Q: What is the target, and where is its site?

A: It is an autophagy-related protein from the grass family, Poaceae. The site spans a helix and the neighbouring strands and loops. Every structure and outcome here is computed from models of the complex, not measured.

Q: The target sequence is: MAKTSSFKLEHPLEKRQSEANRIREKYPDRIPVIVEKAERSDIPDIDKKKYLVPADLTVGQFVYVVRKRIKLSAEKAIFIFVKNTLPPTAALMSSIYEENKDEDGFLYMTYSGENTFGVL

The starting binder, a nanobody, is: EVQLVESGGGVVQPGGSLRLSCAASGFTLGDYLMAWYRQAAGIERELIASIFDDGVTFYVDSVKGRFTISRDNSENTMYLQMNSLRAEDTGLYYCARLGLEPGDDHYWGQGTLVTVSS

Folding the sequences together gives this model.
């Protein structure tokens, strides 16, 4: 059974929708993103889950942001998934958002130390 | 007060070079994600180059190999070296300090105009 996002468990849909709408109205050039660790990964936890990402950052640049935020050792790999799939690193975050945003208006991303999503 | 002041724009022929400067005050430039954006007439600003606090750089494909972002932390200044300029590089160039979380605002300079014209 797929695990529900911790952010979704902590916040009712109406609240999440309202916040995402407010963000998109106030900051139309930024993407509201929720970043969470994949279950069973030994990679460090992230201390902040919510990001307002410039729409024209690439996925690769944002992966680098997350890597730095979790203070990952240089020799360790990180993989960031959208809907259990690795997005292309050259894709714009705005493109990923439009194709994958949740019904609440947030883009959900999961990071892991392993390139095999599905072990939840 | 956070301030960013761009300079170095001007008129240049295709194939020419310019170096833009972004002087920062009110914060330590080397501690933040910094970027250059450009805005052509009638188009939204686009990010073209960025530099992370550890010095790692990223570029969009349209400028890769022609533009170089750099900084001098002792002068609290960021630079954009632009070589092999093309007409499509014409626009208003902004430096920015990028915020990535709620409560972290973006900060922008006033922009410096680059015109590539034959």
């Amino acid at each position: 059974m797929a695990k529900t996002s911790s952010f979704k468990l902590e916040h009712p849909l109406e609240k999440r929708q309202s916040e995402a709408n407010r963000i998109r109205e106030k900051y139309p050039d930024r993407i509201p993103v929720i970043v969470e660790k994949a279950e069973r990964s030994d990679i460090p936890d992230i201390d902040k889950k919510k990001y307002l990402v410039p729409a024209d950052l690439t996925v690769g640049q944002f992966v680098y942001v997350v890597r730095k935020r979790i203070k990952l050792s240089a020799e360790k790999a990180i993989f960031i998934f959208v809907k259990n799939t690795l997005p292309p690193t050259a894709a714009l975050m705005s493109s990923i958002y439009e194709e994958n945003k949740d019904e609440d208006g947030f883009l959900y991303m999961t990071y892991s130390g392993e390139n095999t999503f599905g072990v939840l | 007060e956070v301030q960013l002041v761009e300079s170095g724009g001007g008129v240049v022929q295709p194939g020419g070079s310019l170096r833009l400067s972004c002087a920062a005050s009110g914060f330590t430039l080397g501690d933040y994600l910094m970027a250059w954006y450009r805005q052509a007439a009638g188009i939204e600003r686009e990010l073209i180059a960025s530099i992370f606090d550890d010095g790692v750089t990223f570029y969009v494909d349209s400028v890769k190999g022609r533009f170089t972002i750099s900084r001098d932390n002792s002068e609290n200044t960021m630079y954009l070296q632009m070589n092999s300029l093309r007409a499509e590089d014409t626009g208003l160039y902004y430096c920015a300090r990028l915020g990535l979380e709620p409560g972290d605002d973006h900060y922008w300079g006033q922009g410096t105009l680059v015109t590539v014209s034959s």

How do they meet?

A: With each chain numbered sequentially, the binder's CDR2 loop faces target helix residues Gln61, Tyr64, Val65 and Lys68. Its CDR3 loop pairs backbone to backbone with target Leu52 and reaches target Arg30.

Q: What does Phe52→Tyr/Val56→Met/Asp105→Gln do to the binder?

A: Binder Phe52 rests on target Tyr64 and Val65, binder Val56 on target Tyr64, and binder Asp105 grazes target Tyr27 and Arg30. Predicted binding is weaker. The CDR2 packing persists, and binder Tyr52 and Tyr37 gain hydrogen bonds to the target's Gln61 backbone and Asp56, respectively. Binder Gln105 only brushes target Arg30. These contacts don't explain the decline.

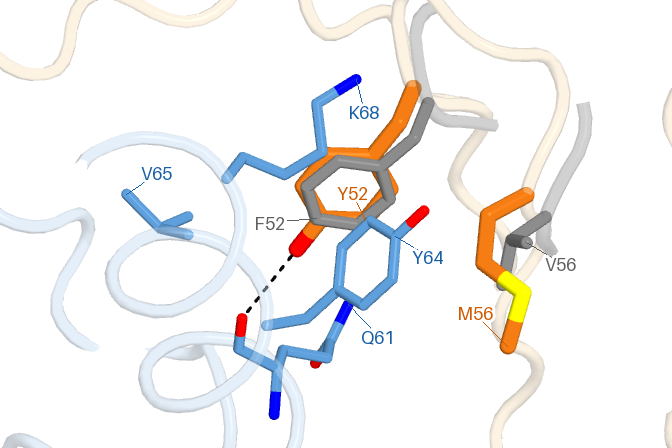
Binder Phe52→Tyr/Val56→Met, with old side chains gray and new ones orange, beside target Gln61, Tyr64, Val65 and Lys68 in blue. These views use one predicted model apiece and draw its polar contacts as dashes; the description keeps to bonds found in a majority of the models.

Q: What about Asp105→Glu?

A: The aspartate scarcely reaches target Tyr27 and Arg30. This candidate is superior by the score and becomes the running best. The glutamate hydrogen-bonds to target Tyr27, probably thanks to its extra length, and binder Asp54 settles against target Tyr64.

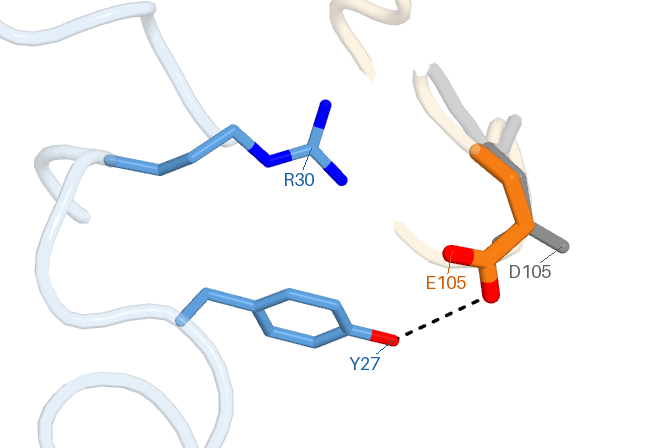
Binder Asp105→Glu with target Tyr27 and Arg30.

Q: Building on that, how does Leu100→Phe fare?

A: The leucine makes the backbone pairing with target Leu52 and touches target Pro54 and Val65. The candidate is less likely to bind, by the model. Phenylalanine keeps those contacts and adds target Leu57, but binder Glu101 loses target Tyr51 and binder Pro102 loses target Lys50. The larger ring may displace its neighbours.

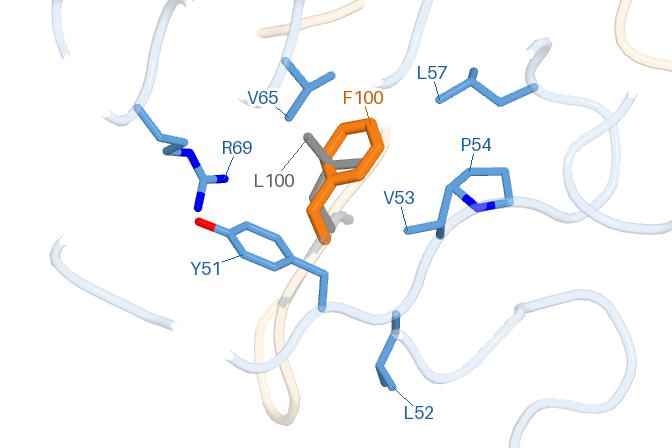
Binder Leu100→Phe among target Leu52, Pro54, Leu57 and Val65.

Q: And Gly99→Ala?

A: This CDR3 glycine's backbone hydrogen-bonds to target Arg30. Predicted binding is stronger, so the mutation is carried forward. Alanine itself only skims target Arg30, Leu52 and Pro54. However, binder Glu101 trades its packing on target Tyr51 for a backbone bond to target Arg30, while binder Glu105 and His106 gain packing on target Tyr27 and Pro54, respectively. Being less flexible than glycine, alanine may steady a useful loop shape.

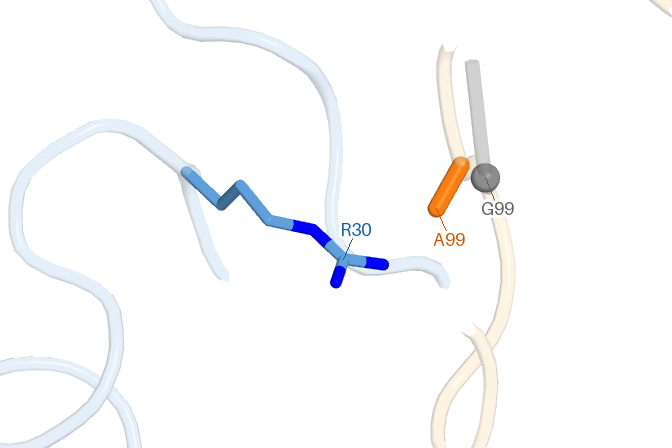
Binder Gly99→Ala beside target Arg30.

Q: What happens with Asp104→Pro?

A: This CDR3 aspartate also bonds to target Arg30 through its backbone. The candidate is far inferior by the score. That bond survives, and although binder Leu98 loses target Pro54, other loop contacts appear, so the contacts hardly explain the drop. Proline may constrain the loop awkwardly or remove useful polarity.

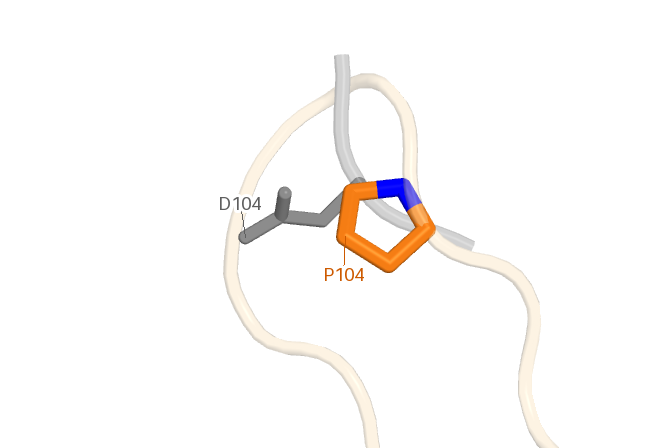
Binder Asp104→Pro, with no target residue near enough to draw.

Q: How about Phe52→Arg?

A: In the running best, the ring lies against target Tyr64, Val65 and Lys68. Predicted binding is much weaker, and the model finds no reliable placement for the binder. Arginine probably sacrifices aromatic packing while bringing a positive charge near the target's lysine.

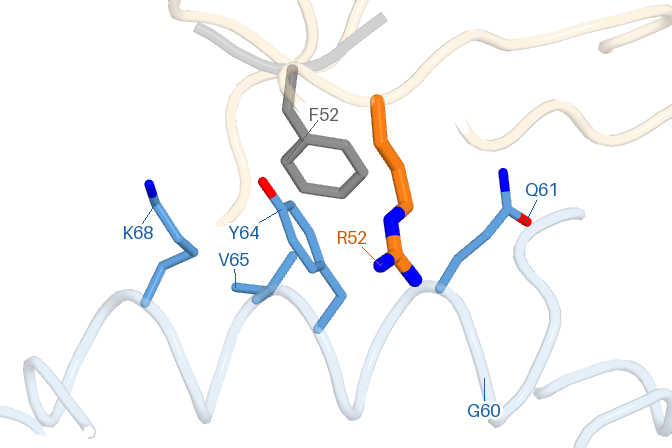
Binder Phe52→Arg with target Gln61, Tyr64, Val65 and Lys68.

Q: What comes of Ser50→Lys/Leu98→Gly/Leu100→Val?

A: Binder Ser50 hydrogen-bonds to target Gln61, binder Leu98 touches target Pro54, and binder Leu100 meets target Leu52 and Val65. By the model, this candidate is far less likely to bind, and its pose is uncertain. Lysine might crowd the helix and glycine might loosen CDR3, but the effects can't be separated.

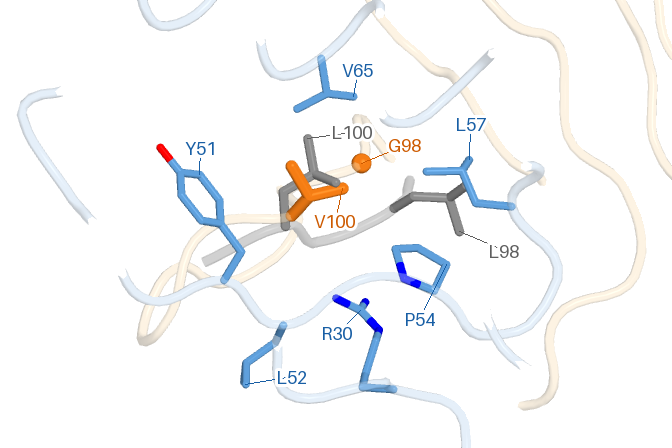
Binder Leu98→Gly/Leu100→Val near target Arg30, Leu52, Pro54 and Val65.

Q: And Asp54→Ile?

A: This CDR2 aspartate lies against target Tyr64 and Lys68, hydrogen-bonding to the first and forming a salt bridge with the second. The candidate is far inferior by the score, with no dependable pose. Isoleucine's side chain can make neither polar interaction, which likely explains the loss.

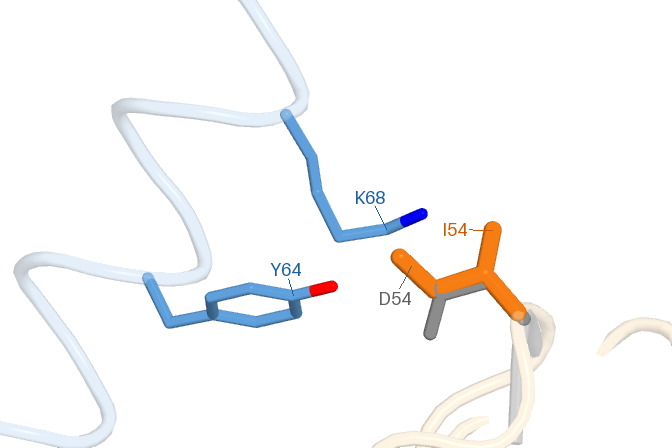
Binder Asp54→Ile, laid onto the earlier design's pose, with target Tyr64 and Lys68.

Q: What does Asp104→Leu do?

A: The aspartate's contact is its backbone bond to target Arg30. Predicted binding is weaker. The bond remains, and binder Ala99, Leu100 and Glu101 gain contacts with target Arg30, Val53 and Lys48, respectively, but binder His106 leaves target Pro54. The side chain probably faces water, which would suit leucine poorly.

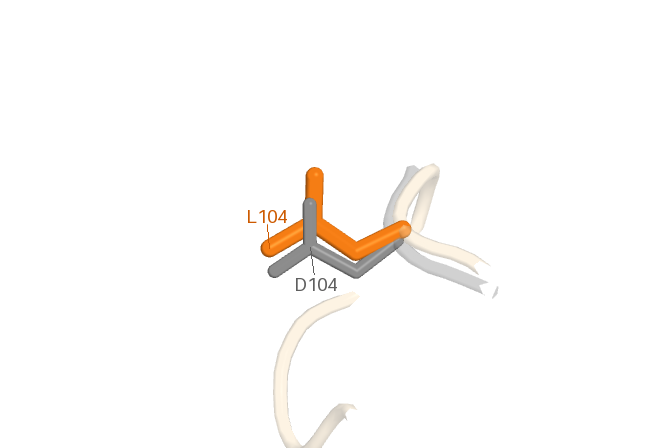
Binder Asp104→Leu, with no target residue within drawing range.

Q: How does Leu100→Val/Glu101→Val/His106→Ile fare?

A: The leucine meets target Leu52 and Val65. The glutamate forms salt bridges with target Lys48 and Arg69 and a backbone bond to target Arg30. The histidine rests on target Arg30 and Pro54. This candidate is more likely to bind, by the model, and becomes the running best.

Binder Val100 retains the leucine's contacts. Binder Val101 gives up the salt bridges, keeps the backbone bond and packs against target Tyr51, as binder Pro102 now does too. Binder Ile106 touches only target Arg30, to which binder Ala99 gains a backbone bond. Valine favors extended backbones, and its nonpolar packing may outweigh exposed salt bridges, though no single mutation can take the credit.

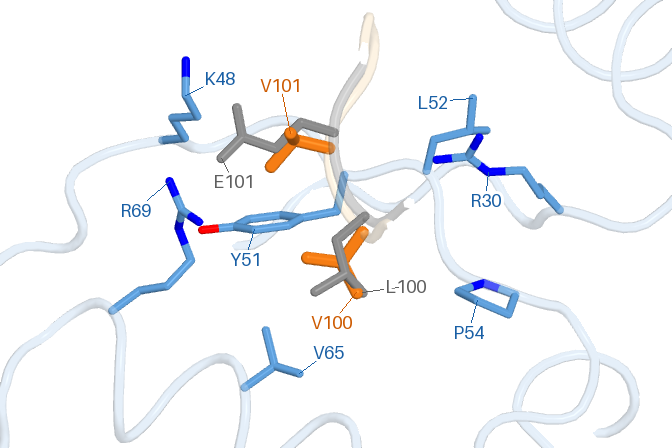
Binder Leu100→Val/Glu101→Val among target Arg30, Lys48, Tyr51, Leu52, Val65 and Arg69.

Q: What about Phe58→Asn?

A: This CDR2 ring covers target Gln61 and Tyr64. Predicted binding is far weaker, and no trustworthy pose emerges. A small, polar asparagine presumably cannot replace that broad contact with the helix.

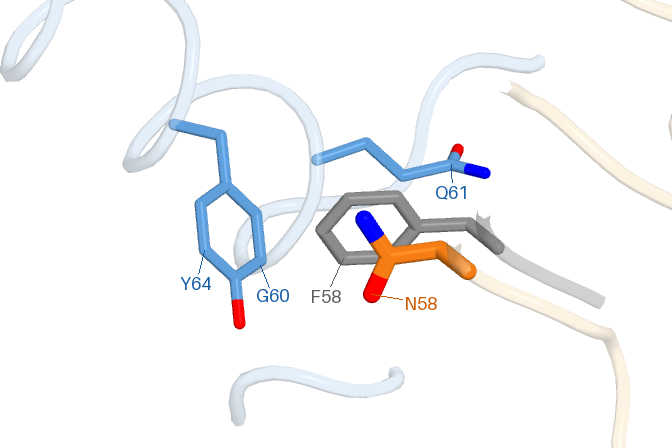
Binder Phe58→Asn beside target Gly60, Gln61 and Tyr64.

Q: And Ser50→Tyr?

A: The serine hydrogen-bonds to target Gln61. By the score, the candidate is far inferior, and its placement is unresolved. There may be room for only a small side chain, which would also fit the earlier candidate with lysine here.

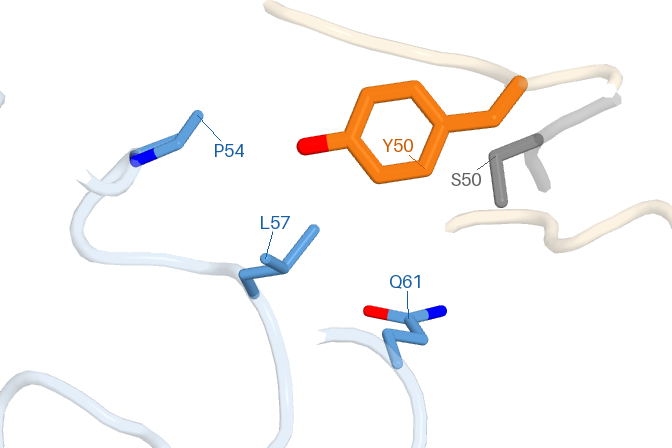
Binder Ser50→Tyr near target Pro54, Leu57 and Gln61.

Q: What happens with Asp53→Trp?

A: This CDR2 aspartate forms a salt bridge with target Lys68. The candidate is less likely to bind, by the model. Tryptophan leans against the same lysine, but that packing apparently doesn't repay the lost charge pairing.

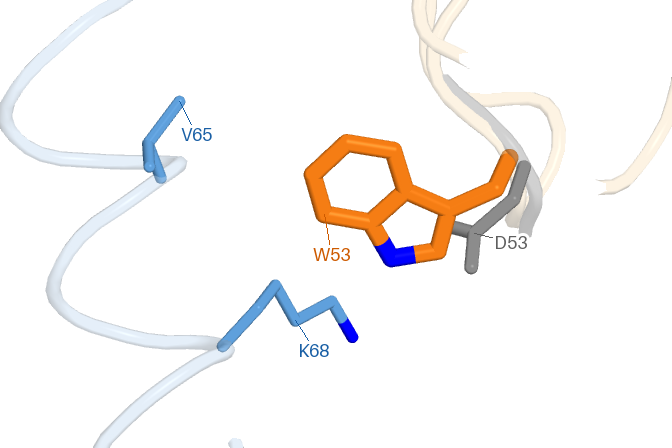
Binder Asp53→Trp with target Val65 and Lys68.

Q: How about Leu98→Ile/Val100→Leu/Asp104→Trp?

A: The leucine touches target Pro54, the valine meets target Leu52 and Val65, and the aspartate's backbone bonds to target Arg30. Predicted binding is much weaker, without a credible pose. Earlier designs accommodate binder Leu100, so the other mutations seem likelier causes, though neither is isolated.

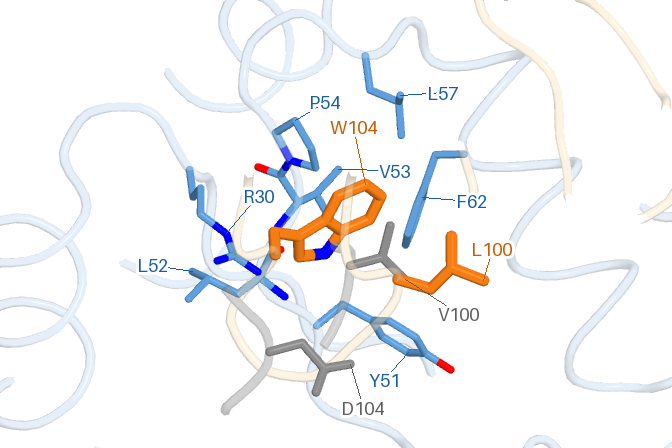
Binder Val100→Leu/Asp104→Trp, laid onto the earlier design's pose, with target Arg30, Tyr51, Leu52 and Pro54.

Q: What does Asp104→Gln do?

A: The aspartate still holds target Arg30 through its backbone. Predicted binding is about the same, and the running best stays. Glutamine preserves the bond, while binder Leu47 loses contact with target Asp56. Set beside proline and leucine, this suggests that polarity matters more here than negative charge.

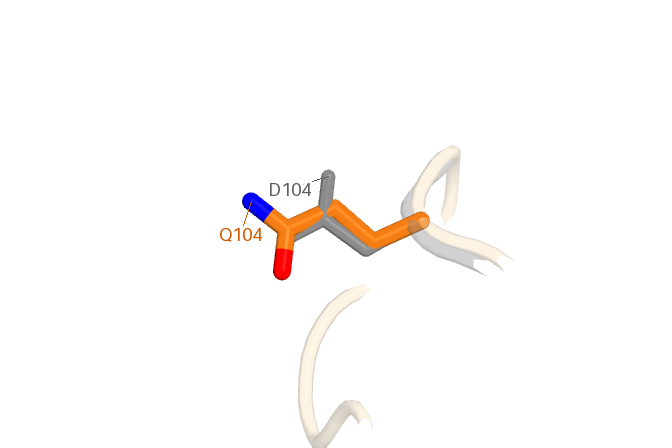
Binder Asp104→Gln, with no target residue close enough to show.

Q: And Val100→Trp/Val101→Ser/Pro102→Trp?

A: Binder Val100 meets target Leu52 and Val65, binder Val101 meets target Arg30 and Tyr51, and binder Pro102 lies along target Lys50, Tyr51 and Leu52. The candidate is far inferior by the score. Binder Trp100 adds target Tyr51, and binder Trp102 extends to target Glu19, Ile23, Pro32 and Phe106. Yet the serine loses the valine's bond and packing, and binder Leu47 leaves target Asp56. The added bulk may distort the fit despite touching more of the target.

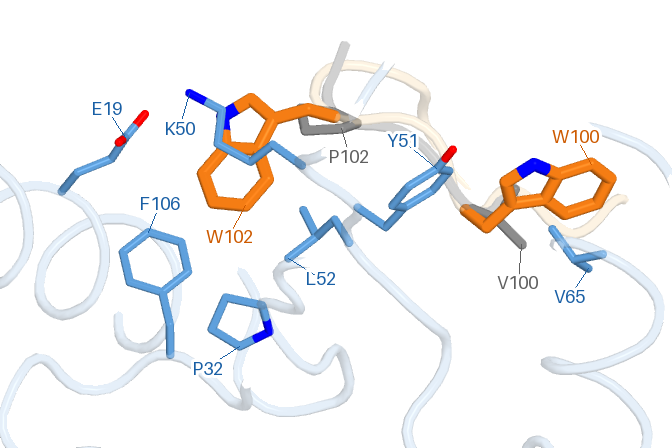
Binder Val100→Trp/Pro102→Trp among target Glu19, Pro32, Tyr51, Leu52, Val65 and Phe106.

Q: What comes of Phe52→Arg/Phe58→Leu/Glu105→Leu?

A: Together the rings cover target Gln61, Tyr64, Val65 and Lys68, while the glutamate bonds to target Tyr27. By the model, the candidate is much less likely to bind and cannot be placed with confidence. The arginine, already damaging alone, may be explanation enough.

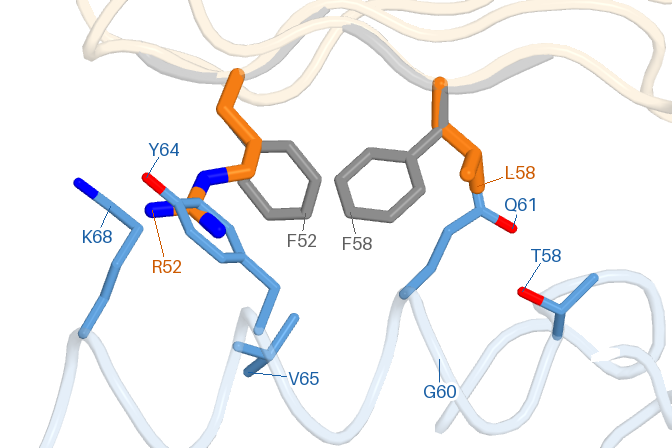
Binder Phe52→Arg/Phe58→Leu, laid onto the earlier design's pose, with target Gln61, Tyr64, Val65 and Lys68.

Q: How does Phe52→Tyr/Phe58→Thr/Val100→Ile fare?

A: The same rings lie on the helix around target Tyr64, and the valine meets target Leu52 and Val65. Predicted binding is far weaker, leaving the pose uncertain. Losing binder Phe58 is a plausible cause, given the asparagine result, but the other mutations may contribute.

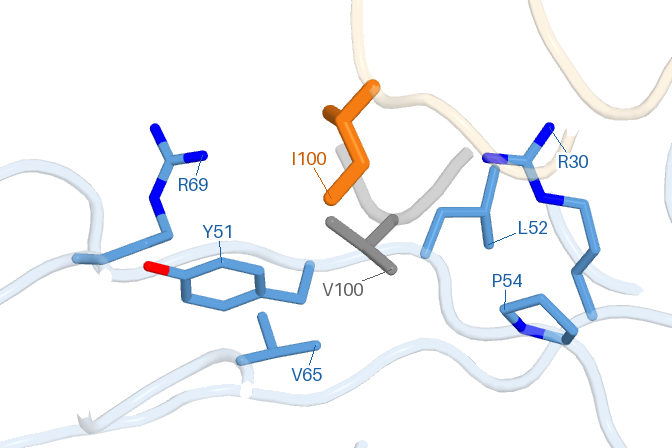
Binder Val100→Ile, laid onto the earlier design's pose, with target Tyr51, Leu52, Pro54 and Val65.

Q: Which design is best overall?

A: It carries Gly99→Ala/Leu100→Val/Glu101→Val/Asp105→Glu/His106→Ile, all in CDR3. Its predicted binding is far stronger than the starting design's, and its interface is modelled with confidence.

Its sequence is: EVQLVESGGGVVQPGGSLRLSCAASGFTLGDYLMAWYRQAAGIERELIASIFDDGVTFYVDSVKGRFTISRDNSENTMYLQMNSLRAEDTGLYYCARLAVVPGDEIYWGQGTLVTVSS

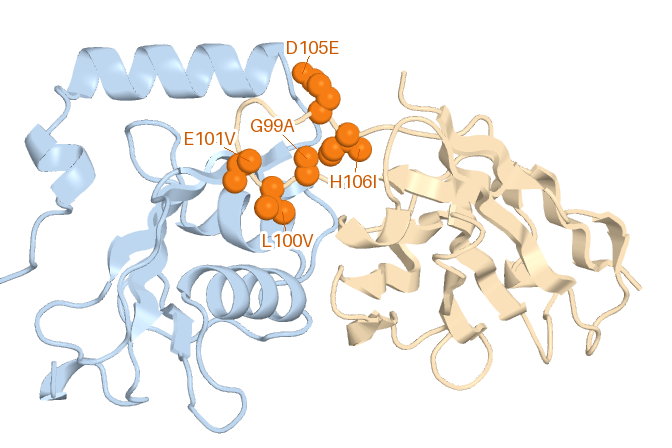
The whole final complex, with the target pale blue, the binder pale orange and the side chains that differ from the start as orange spheres.

Q: What does this target want from a binder?

A: Along the helix, the predictions favor phenylalanines at binder positions 52 and 58 against target Tyr64, aspartates at binder 53 and 54 beside target Lys68, and a small serine at binder 50 bonding to target Gln61.

In CDR3, they favor backbone bonds to target Leu52 and Arg30, supported by modest nonpolar side chains: binder Leu98, Ala99 and Pro102, plus Val100, Val101 and Ile106 as a set. Binder position 104 does best when polar, and glutamate at binder 105 reaches target Tyr27.

They disfavor removing the CDR2 rings or acids, placing positive charge near target Lys68, putting large aromatics at binder 50 or 100, and using proline or leucine at binder 104. Extra contacts alone don't ensure stronger predicted binding.